The surface this nanobody covered on a Vibrio superfamily II DNA and RNA helicase consisted of β-strands flanked by loops and parts of helices. Every structure and binding effect described here was computed, and none was measured.

Target, possibly a single domain: MHFNTTYDSTPANLAHHLMSDNSFSLLAKASAAPKWVLFTAQTELPERDYFVKHHVECEKVVQLKPSNQHNEMEVVIRALTNGNASAVVASDNFDANAKAQLLSLAERSNCCLIFTGTTKALLH

Starting nanobody: QVQLQESGGGLVQAGGSLRLSCAASGSISRILSMGWYRQAPGKEREFVATIFSGGSTNYADSVKGRFTISRDNAKNTVYLQMNSLKPEDTAVYYCAVLGLVRGGYVLAEEYWGQGTQVTVSS

The two are predicted to dock like this:
Amino acid sequence: MHFNTTYDSTPANLAHHLMSDNSFSLLAKASAAPKWVLFTAQTELPERDYFVKHHVECEKVVQLKPSNQHNEMEVVIRALTNGNASAVVASDNFDANAKAQLLSLAERSNCCLIFTGTTKALLH
Amino acid sequence: QVQLQESGGGLVQAGGSLRLSCAASGSISRILSMGWYRQAPGKEREFVATIFSGGSTNYADSVKGRFTISRDNAKNTVYLQMNSLKPEDTAVYYCAVLGLVRGGYVLAEEYWGQGTQVTVSS
């Protein structure tokens, strides 16, 4: 008998460790809205199986192409305010003041904002 | 390469109507959403309306009930019907498209038009 669903124990893939179960729960809720879940270019996407496992609608998850014109903070501000997103997932490479500004903006925009590290950081 | 062509702007008296159009052309494998944004002189650009690939719509509170966004999927064209126009609606209106990059499954890019002027006189 071969199971390849919720019983499947995915081999070590560190990207899903970058986000808590609470973060995945927030993304699942956000993905139910008729808007996008946007990952910045600087983030690492968990594998599809982990989105499915946590009931995230995978077809709602999109990663933005790297920008030649805007840094990640500018990309996040635009994503939070342009009406396209129910959630934005960004790297953790912001200082505390910048994070506070972005979280305040996310609240005013009625959009979920999550910061995530990299698998490189996990190895250190 | 993706190109967005806006049309339909102009001068109108308060209480009047205008219909904006924006046609998307070029190498987009799938359009995820299309929308309208506006920028008045000396102000930040603000969201006006978005239509998603599934047909759902989202509007800024300031335009709900007066503006209607719609699309023609066969032409990759989005429309903004603007009714009951007010002087505070005066701005450059920009079309924007969020689309999957050709050859990408999950990778998306945001494309913007050049803008069209809408002026509402009192």

Numbering is sequential along each chain, with no antibody scheme. At the start, the binder's CDR3 paired backbone to backbone with target Q63 and K65, while CDR1 and CDR2 covered target P34, K35, W36 and N84.

The first candidate, S56K/A108Q, looked like a large downgrade in silico. Binder S56 had rested on target P34, and binder A108 had packed against target V62 while making backbone hydrogen bonds to Q63 and K65. The variant had no reliable pose. Glutamine may have crowded the backbone pairing, though the lysine could also have contributed.

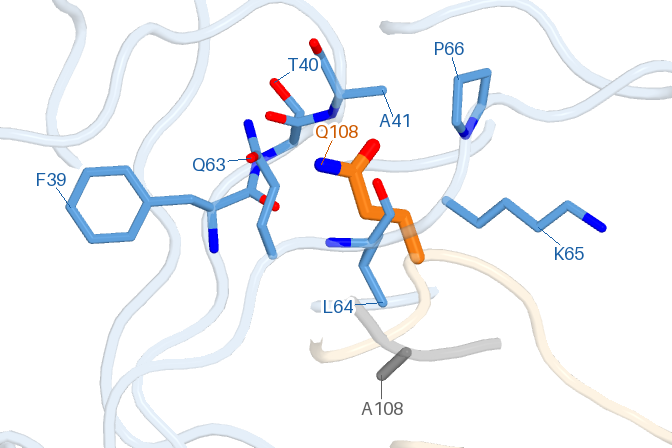
A108Q overlaid on the earlier pose, with the old side chain gray, the new one orange and target residues, including Q63, L64 and K65, blue. Only one of the repeated predictions is pictured each time, with dashes for its possible hydrogen bonds; only those that persist from model to model count as bonds in the text.

The predicted effect of S56F/N58Y/V106R was a tighter hold. In CDR2, F56 stayed on target P34, and Y58 packed against target K35, which asparagine had only grazed. In CDR3, R106 lost valine's contact with target L45 but kept the Q63 pairing and hydrogen-bonded to the backbone of target E59 and V61. A long hydrogen-bond donor suits exposed carbonyls, although the credit could not be divided. All three replacements were carried forward.

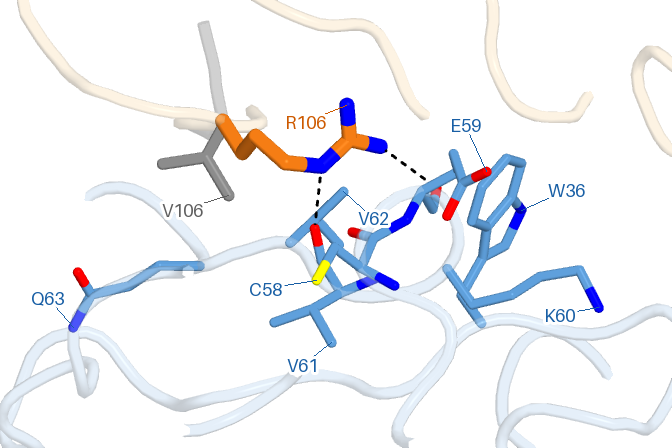
V106R beside target E59, V61, V62 and Q63.

Against the best design so far, Y105Q/L107H was modelled as binding much more weakly. Binder Y105 had leaned on target L45, whereas glutamine found no lasting partner. Binder H107 traded leucine's packing on target K65 for contact with Q63, including a hydrogen bond. That polar gain probably could not repay the lost nonpolar packing.

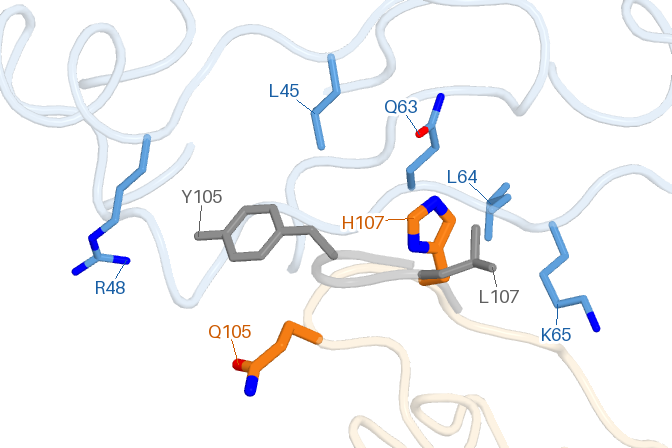
Y105Q/L107H near target L45, Q63 and K65.

With R106G applied, predicted binding fell sharply. Glycine lost arginine's hydrogen bonds to target E59 and V61, and even the backbone pairing with Q63. Removing the side chain presumably both freed an anchor and made CDR3 more flexible.

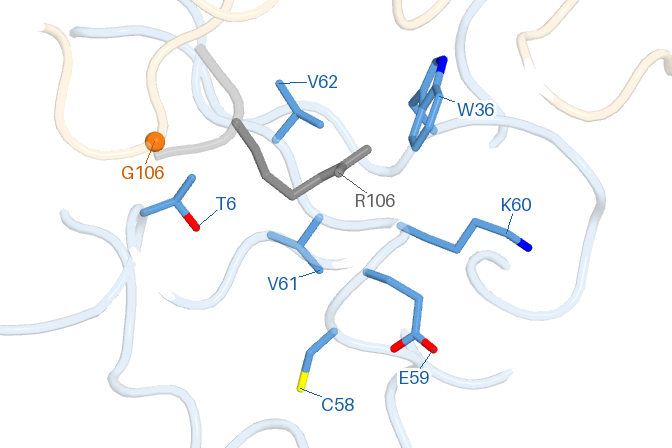
R106G near target E59, V61 and V62.

The R106K variant was expected to bind more tightly than the best design so far. Lysine hydrogen-bonded to the backbone of target C58 and V61, kept the Q63 pairing and packed against L45 and C58. It seemed to combine valine's hydrophobic contact with arginine's reach to the backbone, and it was kept.

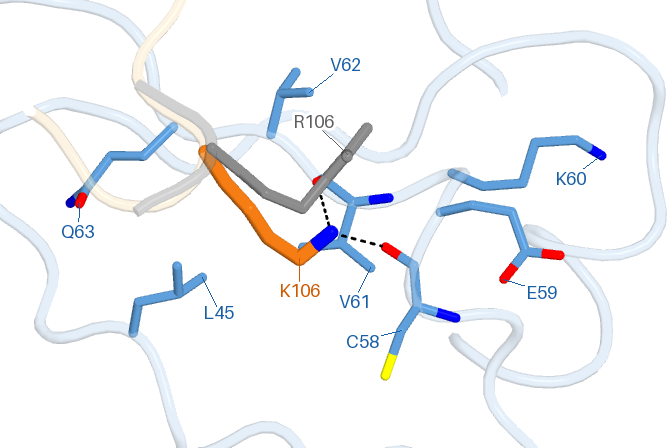
R106K among target L45, C58, V61 and Q63.

Relative to that lysine design, S33D/A108R was predicted to bind far worse. Binder S33, in CDR1, had hydrogen-bonded to target N84, and binder A108 had fitted against target V62. With both small residues replaced by charged ones, the nanobody could not be placed with confidence, and either change might have been responsible.

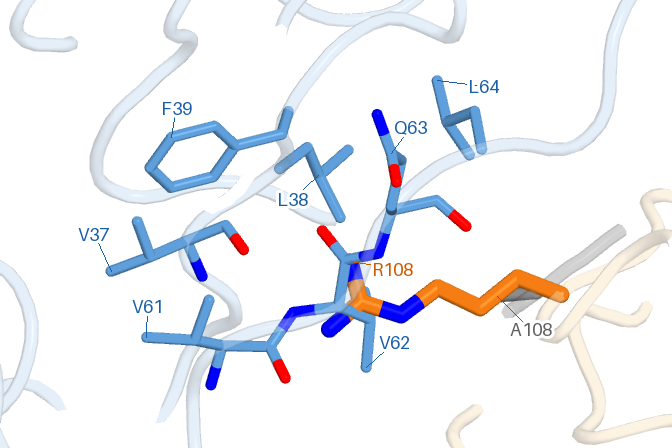
A108R from S33D/A108R, overlaid on the earlier pose near target V62, Q63 and L64.

Y105F/A108R also looked like a major downgrade in silico. No dependable pose emerged. Phenylalanine retains the ring that had met target L45, so arginine at the backbone pairing was the likelier culprit, though it was never tested alone.

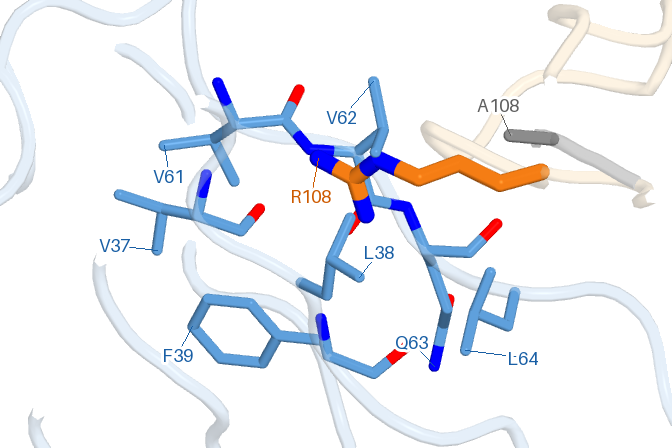
A108R from Y105F/A108R, overlaid on the earlier pose near target V62, Q63 and L64.

For S33P, the computed hold on the target was far looser. Proline has no hydroxyl to offer target N84 and also restricts the binder's backbone. Either could explain why no convincing complex formed.

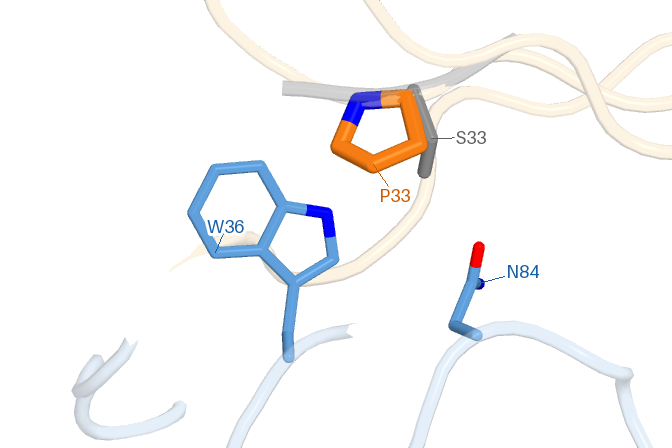
S33P overlaid on the earlier pose beside target W36 and N84.

Y105W, set against the best design so far, gave much weaker predicted binding. Tryptophan packed against target L45 just as tyrosine had, so the contacts did not explain the loss.

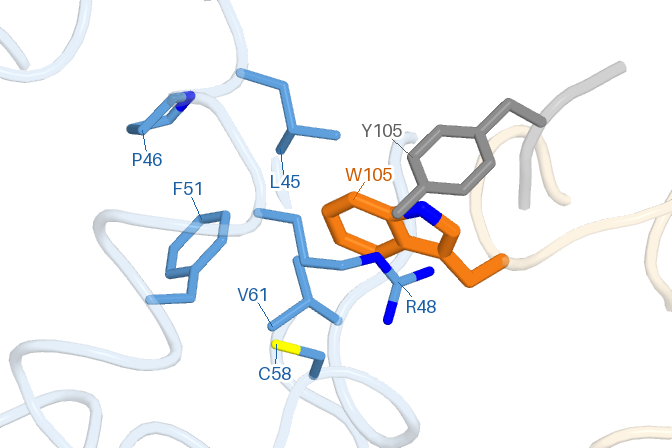
Y105W near target L45, R48 and F51, with the old binder overlaid on the new pose.

With F56L/L98Y/E110Y, modelled binding was greatly reduced. Binder F56 had covered target P34, L98 had touched target W36 and N84, and E110 had hydrogen-bonded to target N82. Two new tyrosines may have overfilled the CDR3 interface, but there was no trustworthy pose to check.

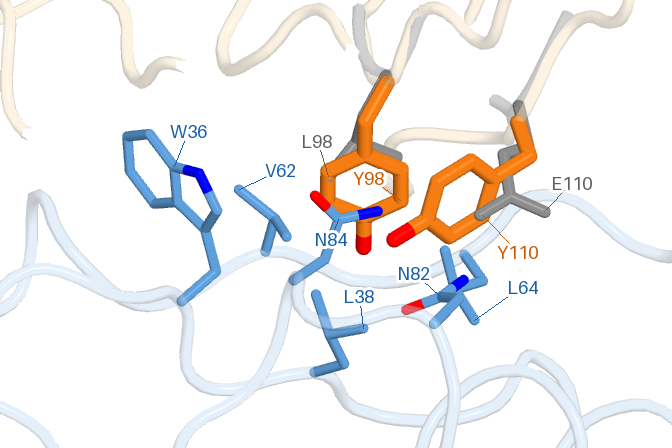
L98Y/E110Y overlaid on the earlier pose near target W36, N82 and N84.

The S33N variant was expected to bind less tightly than the best design so far. Asparagine kept a hydrogen bond to target N84, packed against it and added a bond to target W36. Those contacts did not account for the decline, though burying a larger polar group can cost more than its bonds return.

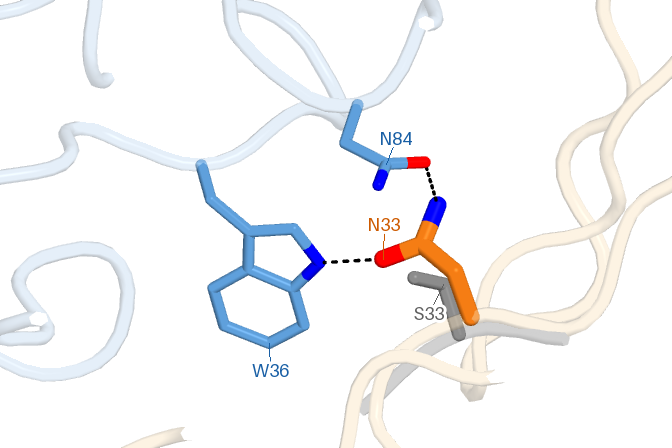
S33N beside target W36 and N84.

Relative to the best design so far, F52L/Y58T was predicted to bind better. Binder L52 retained phenylalanine's contacts with target K35, W36 and N84, while T58 left target K35 but stayed on G83. Elsewhere, binder L32 gained a backbone hydrogen bond to target W36, and binder R45 no longer sat near the like-charged target R78. Smaller CDR2 side chains may have let the nanobody settle more comfortably. Both were carried forward.

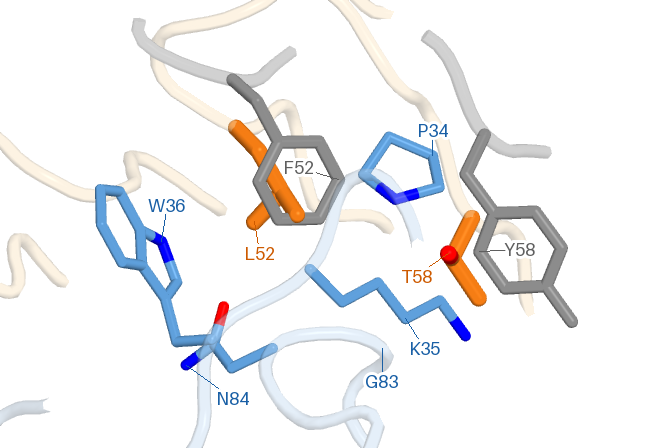
F52L/Y58T against target K35, W36, G83 and N84.

Checked in silico, F56V looked like a wash. Valine kept the contact with target P34 and lost the one with K35, suggesting that the full ring was dispensable. The binder retained F56.

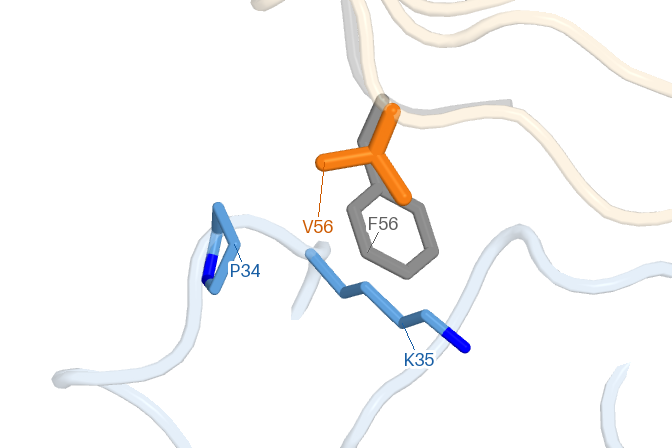
F56V beside target P34 and K35.

The modelled effect of F56I/K106Y/A108S was a much looser grip. The pose shifted, none of the new residues held a stable contact, and the backbone bonds from these positions to target Q63 and K65 disappeared. Changing both paired CDR3 residues plausibly dislodged the loop, but no replacement was isolated.

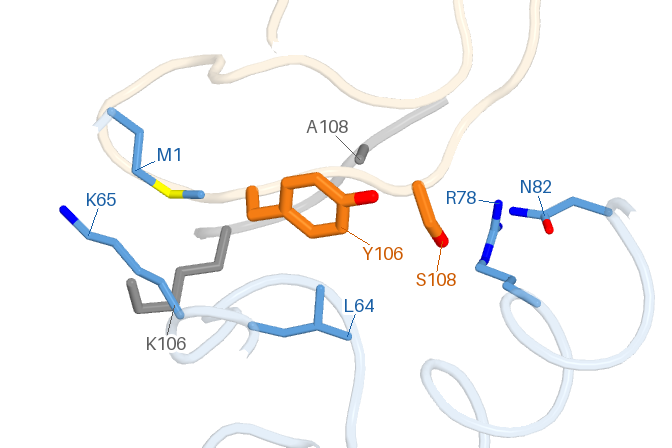
K106Y/A108S near target L64, K65, R78 and N82, with the old binder overlaid on the new pose.

L52M/S53L and the best design so far were predicted to bind about equally. Binder M52 kept target K35 and N84 but lost W36, while binder L53 packed against that tryptophan, which serine had only brushed. The changes may have cancelled out, and neither was kept.

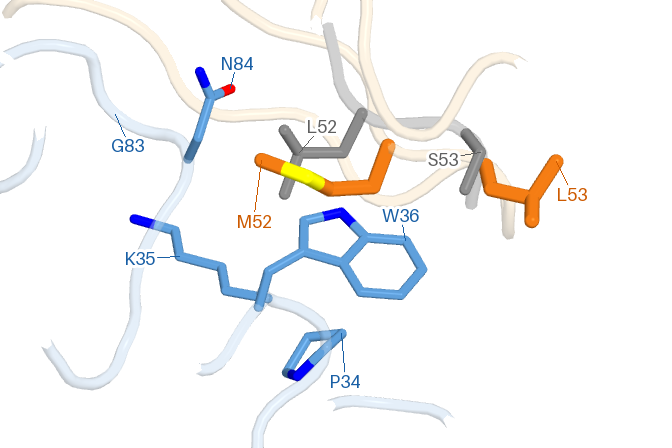
L52M/S53L near target K35, W36 and N84.

With S33D/L98I applied, computed binding dropped steeply. Binder D33 still hydrogen-bonded to target N84, and I98, like leucine in this design, only skimmed target L64 and N84. However, binder L32 lost its backbone bond to target W36, and K106 lost its packing on target L45 and C58. Accommodating a charge in CDR1 may have disturbed the wider fit.

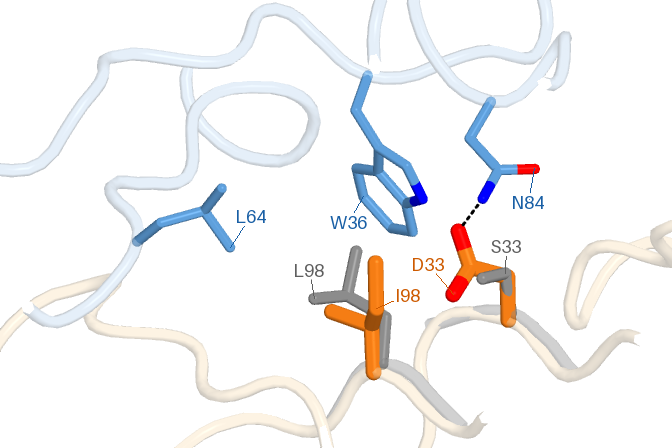
S33D/L98I near target W36, L64 and N84.

The L52F/F56S/K106G variant was expected to bind far less tightly than the best design so far. Both CDR2 positions reverted to their starting residues, with F52 keeping the same partners and S56 losing target K35. Binder G106 retained only the backbone pairing with target Q63. Given the R106G result, losing lysine probably mattered most.

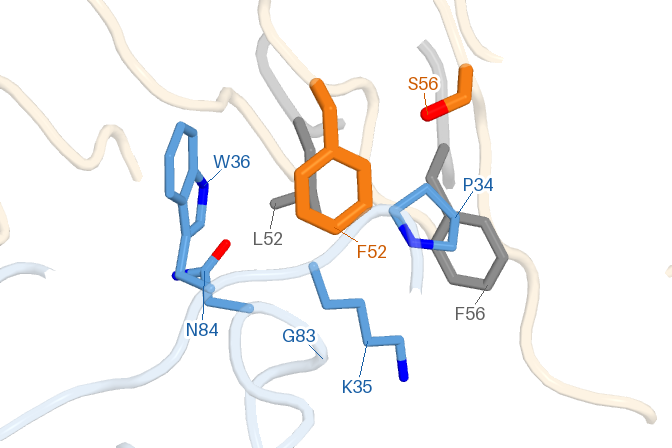
L52F/F56S beside target P34, K35, W36 and N84.

Compared with the best design so far, L32W/L107R was predicted to bind much worse. Binder L32 had nestled against target W36 and V62, and L107 against target K65. No credible pose remained. Tryptophan may have been too bulky, or arginine may have been repelled by the target's lysine.

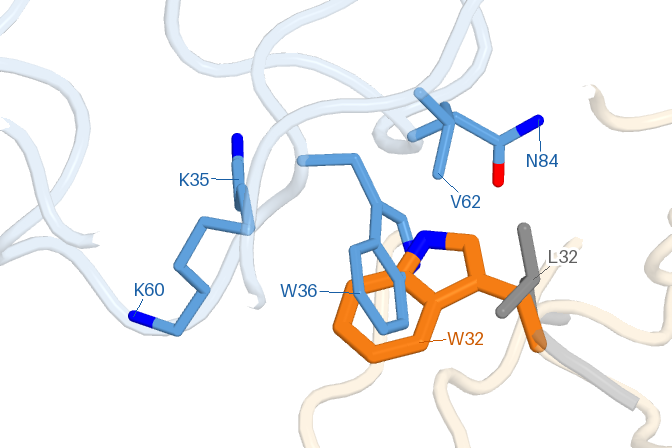
L32W overlaid on the earlier pose near target W36 and V62.

The best design overall was the F52L/Y58T candidate, which differed from the start by F52L/S56F/N58T/V106K. It had a confidently modelled interface and was predicted to bind far better than the starting nanobody.

Final sequence: QVQLQESGGGLVQAGGSLRLSCAASGSISRILSMGWYRQAPGKEREFVATILSGGFTTYADSVKGRFTISRDNAKNTVYLQMNSLKPEDTAVYYCAVLGLVRGGYKLAEEYWGQGTQVTVSS

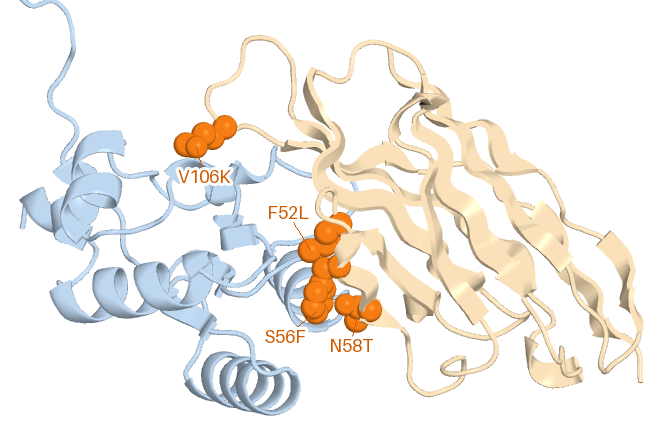
The final complex, with the target pale blue, the binder pale orange and side chains that differ from the start as orange spheres.

The predictions favored a binder whose CDR3 paired with the backbone of target Q63 and K65 through positions 106 and 108. Lysine did best at 106, combining packing on target L45 with hydrogen bonds to the backbone of C58 and V61, whereas glycine did badly. Alanine looked safest at 108, since every larger residue appeared in a much poorer candidate, though always alongside other replacements. Around these, the favored design kept Y105 on target L45 and L107 on target K65, with E109 and E110 forming salt bridges to target K65 and R78.

Around target P34 to W36 and N84, the predictions favored modest side chains on the binder: leucine at 32, serine at 33, and leucine at 52 together with threonine at 58. Either phenylalanine or valine served at 56. They argued against proline, asparagine and probably aspartate at 33, tryptophan at 105, and added bulk or charge at 108.